A tryptophan on a short helix of the target lies against this minibinder's long loop, while binder helices cover the neighboring strands. The target is ribosome maturation factor RimM from Burkholderiaceae, and the binder has 74 residues.

Target sequence: MHQPPSDLIELGQVFDAQGLKGHIKVRPYSPDPIALLQCKQICLQRDGARGASIDATYTVNQAKLHSGFVVMALEGVTDRDAALLLKGSSLKLPRTSFPKTEQGTYYWIDLIGCRVLNEEGAELGYVDEIAEYGAHPVMTVGKELIPFVPDLVKSVDLQASDAGGVGTIVVAWQANWSK

Starting binder: MTVEERLRALFTEEEIEEYKRDFRRVLREILENREAARERVASAKVNPNDSTHTREEAFALSQLYKLEMKELEQ

Every structure and binding effect described here is computed, not measured.

## Candidate 1

Q: Binder E39, in helix 3, rests on target Y29, close to the like-charged target E10. Where is E39→R predicted to land relative to the starting design?

A: Above it, so it becomes the current lead. R39 keeps the Y29 contact and forms a salt bridge with E10. Turning repulsion into attraction probably explains the gain.

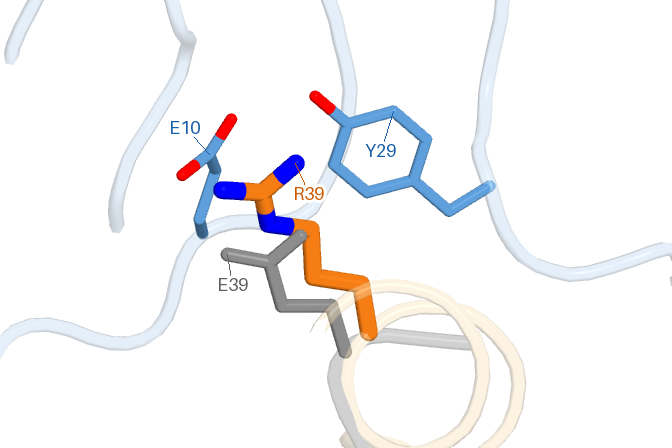
E39→R beside target E10 and Y29, with the old side chain gray, the new one orange and target residues blue. In every panel, a dashed line is a polar contact in that particular model; the description keeps to bonds found in a majority of the models.

## Candidate 2

Q: Binder R34 pairs with target E129, S43 touches target F98, and Y65 lies on target Y133. Would R34→N/S43→I/Y65→A be worth keeping?

A: No, predicted binding falls sharply, and no reliable pose emerges. Removing both a salt bridge and an aromatic contact may be responsible, but the mutations are not tested separately.

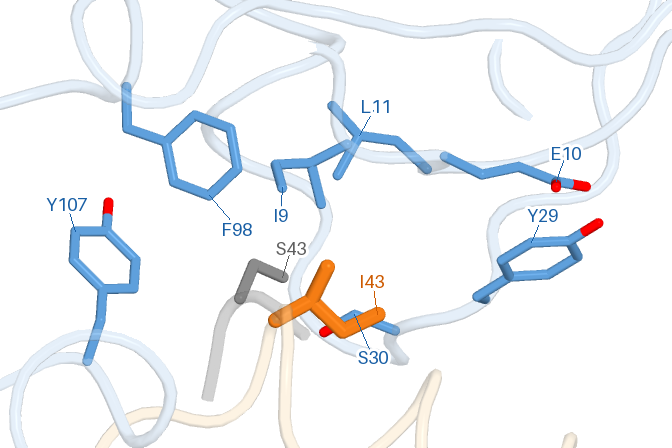
S43→I near target L11, S30 and F98.

## Candidate 3

Q: Binder K45 lies along target T101, T105 and Y107, P48 against target F148, V149 and P150, and Y65 on target Y133. Claim: K45→P/P48→V/Y65→F is predicted to bind about as well as the current lead. True or false?

A: False; it is predicted to bind worse. V48 and F65 keep their predecessors' partners, but P45 loses both threonines and the backbone hydrogen bond to target W108. Proline lacks an amide hydrogen and restricts the loop, making it a plausible culprit.

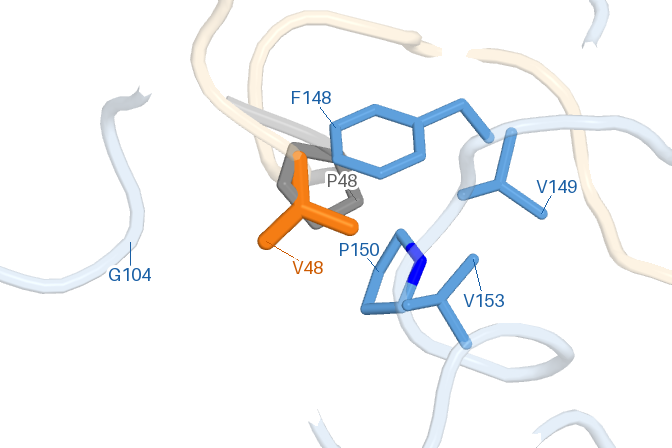
P48→V with target G104, F148, V149, P150 and V153.

## Candidate 4

Q: Binder V41, in helix 3, touches target W108. What does V41→N do to predicted binding?

A: Nothing notable, and the current lead stays. N41 still touches W108, suggesting that this contact does not require a hydrophobic side chain.

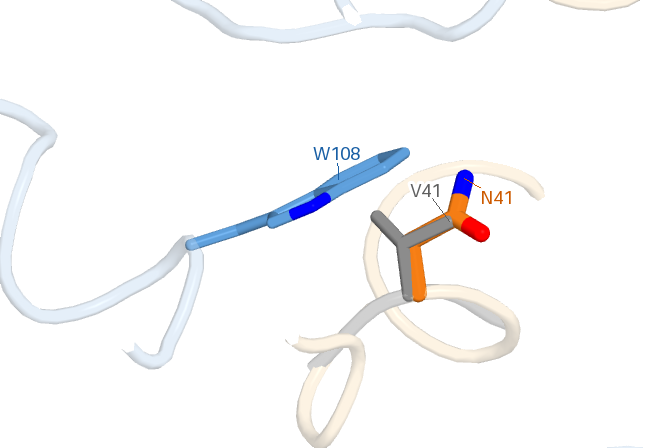
V41→N beside target W108.

## Candidate 5

Q: Binder F23 sits against target Y133 and L145, R40 grazes target Y29, S30 and P31, and V41 meets target W108. True or false: F23→A/R40→Q/V41→I is predicted to favor binding.

A: False; the prediction is weaker binding. Q40 remains peripheral and I41 adds target I130, but A23 no longer reaches L145. Losing the ring may outweigh the added contact.

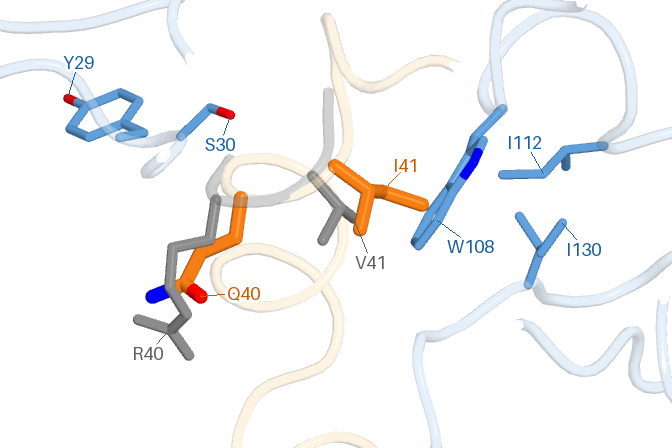
V41→I and R40→Q with target Y29, S30, W108 and I130.

## Candidate 6

Q: Binder F23 reaches target Y133 and L145 from helix 2. What is the expected outcome of F23→P alone?

A: Probably much weaker binding, with no dependable pose. Proline removes the aromatic ring and likely distorts the helix that covers Y133.

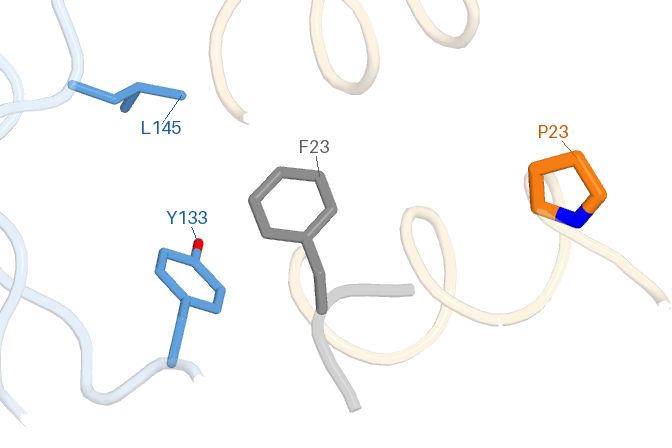
F23→P overlaid on the current lead's pose, near target Y133 and L145.

## Candidate 7

Q: Binder F23 contacts target Y133 and L145, N47 hydrogen-bonds to target T105, and R55 spans target D151, L152, A172 and W177. Where does F23→W/N47→L/R55→K land against the current lead?

A: Far below it in predicted binding. W23 loses L145, L47 cannot form the hydrogen bond, and K55 loses A172 and W177. The cost may be spread across all three sites.

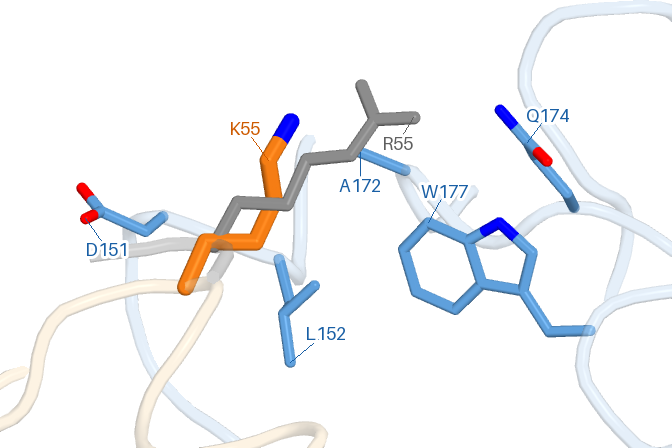
R55→K with target D151, L152, A172 and W177.

## Candidate 8

Q: Binder V26 touches target Y133, F59 meets target W173 and W177, and M69 rests on target L145. Would adopting V26→A/F59→S/M69→V help?

A: No, predicted binding declines. A26 still touches Y133, but S59 retains only W177 and V69 has no stable partner. The smaller side chains probably cover too little hydrophobic surface.

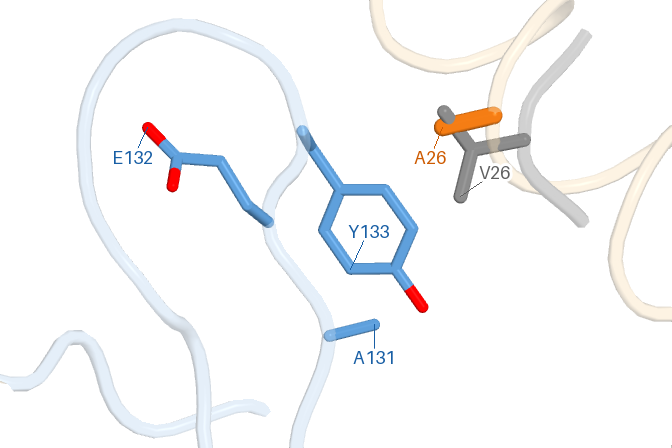
V26→A beside target A131, E132 and Y133.

## Candidate 9

Q: Binder S62, in helix 4, hydrogen-bonds to the backbone of target L145. Claim: S62→W leaves predicted binding about equal. True or false?

A: False; the variant is predicted to bind far worse. W62 keeps the bond and presses against target L145, P147, W173 and W177. However, binder F59 loses W173 and binder R55 loses target L152, suggesting that the bulky ring displaces its neighbors.

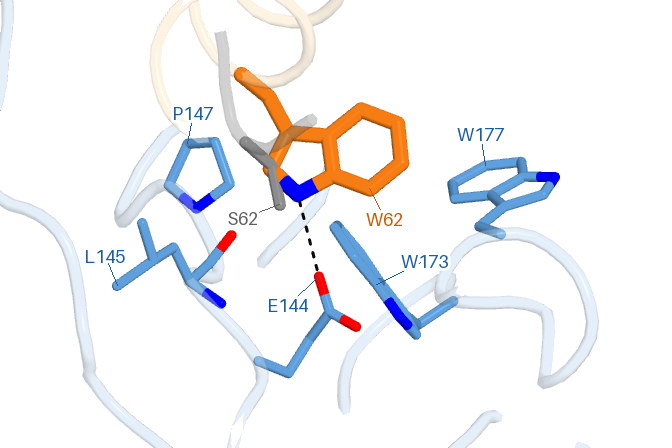
S62→W among target L145, P147, W173 and W177.

## Candidate 10

Q: Binder P48 rests on target F148, V149 and P150, A58 on target P147 and L152, and F59 on target W173 and W177. What does P48→M/A58→V/F59→L do?

A: It weakens predicted binding. M48 shifts toward target Y106 and V153, V58 trades L152 for target H136, and L59 keeps both tryptophans. Binder N47 loses its hydrogen bond to target T105, so a disturbed loop may contribute.

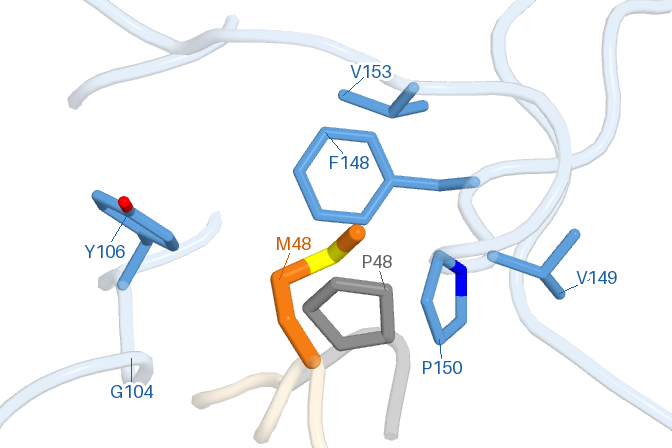
P48→M with target G104, Y106, F148 and V153.

## Candidate 11

Q: Binder L27 only brushes target Y133, S43 touches target F98, and Y65 lies on Y133. True or false: L27→F/S43→E/Y65→W is predicted to favor binding.

A: True, and it becomes the current lead, with R39 retained. F27 now rests on Y133, and W65 spans Y133 and target V138. E43 contacts target L11, S30 and P33 and hydrogen-bonds to the backbone of target I34 and A35. Those residues begin a helix, where free amide groups suit a carboxylate. Any of these mutations could drive the gain.

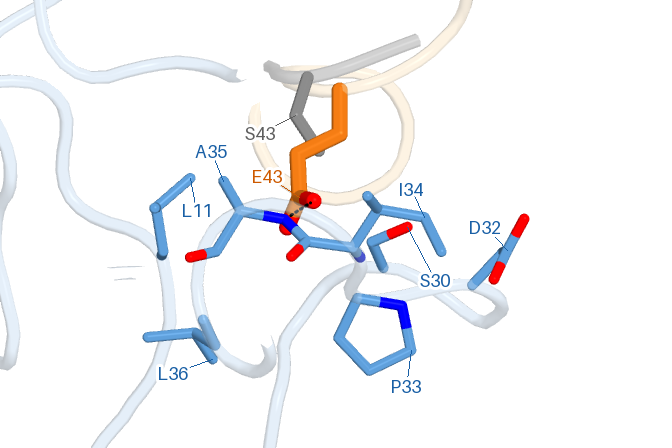
S43→E near target L11, S30, P33, I34 and A35.

## Candidate 12

Q: Binder R39 pairs with target E10, R40 skims target Y29, S30 and P31, and R55 touches target D151, L152 and W177. What is the expected outcome of R39→K/R40→H/R55→H?

A: Probably a large drop in binding. K39 preserves the salt bridge and H40 gains a hydrogen bond to the Y29 backbone. H55 loses W177, as lysine did, hinting that arginine's reach matters, though these contacts hardly explain so large a fall.

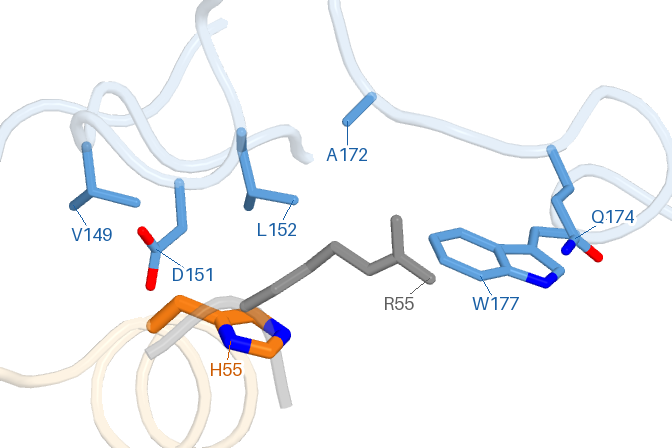
R55→H with target D151, L152 and W177.

## Candidate 13

Q: Binder V46 nestles among target W108, P137 and F148, its backbone bonded to that of target Y106. Where does V46→E land relative to the current lead?

A: Far below it in predicted binding, without a trustworthy pose. Burying a charge among these nonpolar side chains is probably too costly.

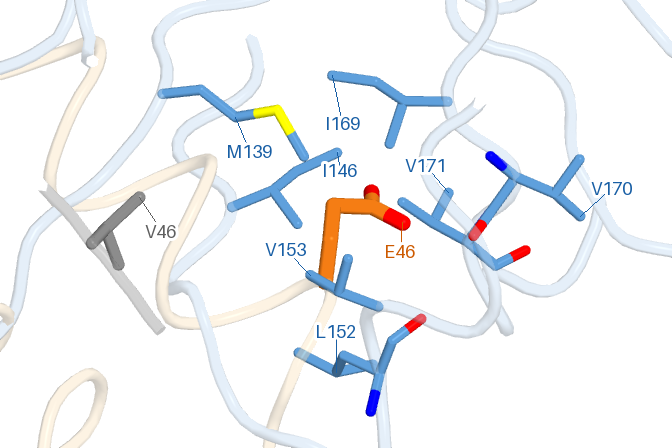
V46→E overlaid on the current lead's pose, with target M139, I146, L152 and V153 drawn.

## Candidate 14

Q: Binder A58 fits against target P147, V149 and L152, F59 meets target W173 and W177, and K66 pairs with target E144. Would A58→Q/F59→Y/K66→G be worth keeping?

A: No, predicted binding declines. Q58 makes only glancing contact, Y59 loses W173, and G66 gives up the salt bridge. Glycine may also destabilize helix 4.

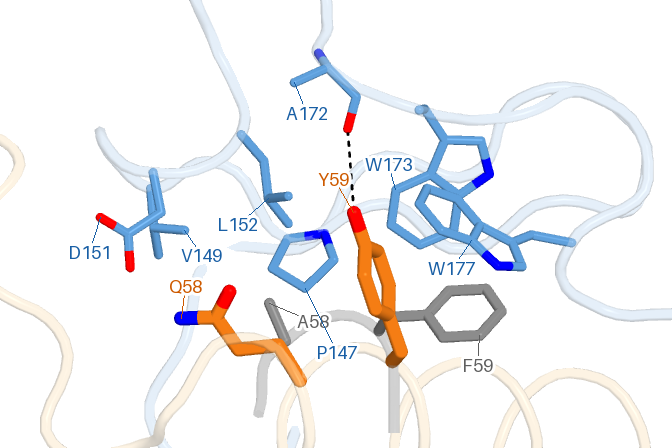
A58→Q and F59→Y with target P147, V149, L152, W173 and W177.

## Candidate 15

Q: Binder Y19 lies on target G134, R39 pairs with target E10, and A44 shares a backbone hydrogen bond with target W108. Claim: Y19→I/R39→F/A44→K matches the current lead in predicted binding. True or false?

A: False; it is predicted to bind far worse. K44 keeps the backbone bond and gains a salt bridge with target E132. That apparently cannot make up for I19 losing steady contact and F39 having no charge to offer E10.

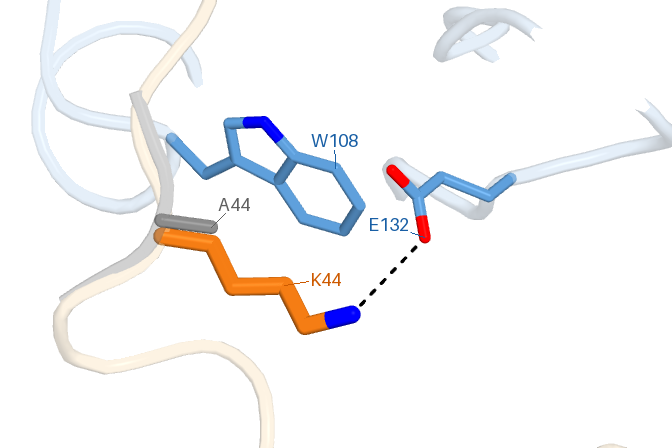
A44→K beside target W108 and E132.

## The resulting design

The best design overall is candidate 11, carrying L27→F/E39→R/S43→E/Y65→W. It is predicted to bind far better than the starting design, with a confidently modelled interface.

Final binder: MTVEERLRALFTEEEIEEYKRDFRRVFREILENREAARRRVAEAKVNPNDSTHTREEAFALSQLWKLEMKELEQ

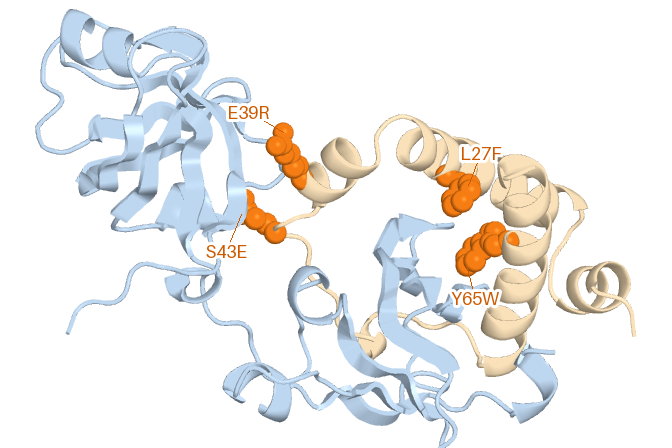
The final complex, with the target pale blue, the binder pale orange and side chains that differ from the start as orange spheres.

## What this target wants

The predictions favor a binder loop that hydrogen-bonds to the backbone of target Y106 and W108, with nonpolar V46 tucked against target W108, P137 and F148. Single mutations also support a positive charge at binder position 39, facing target E10, and a small residue at 62. Position 41 tolerates asparagine.

Combined mutations give less certain support for aromatics at binder positions 23, 27 and 65 around target Y133, and for glutamate at 43 beside the backbone of target I34 and A35. They likewise favor keeping binder Y19, N47, R55, small A58, F59 and the salt bridges from R34 and K66.

The predictions argue against proline at binder position 23, a buried acid at 46, an acid facing target E10, and tryptophan at 62, even though that ring touches more of the target.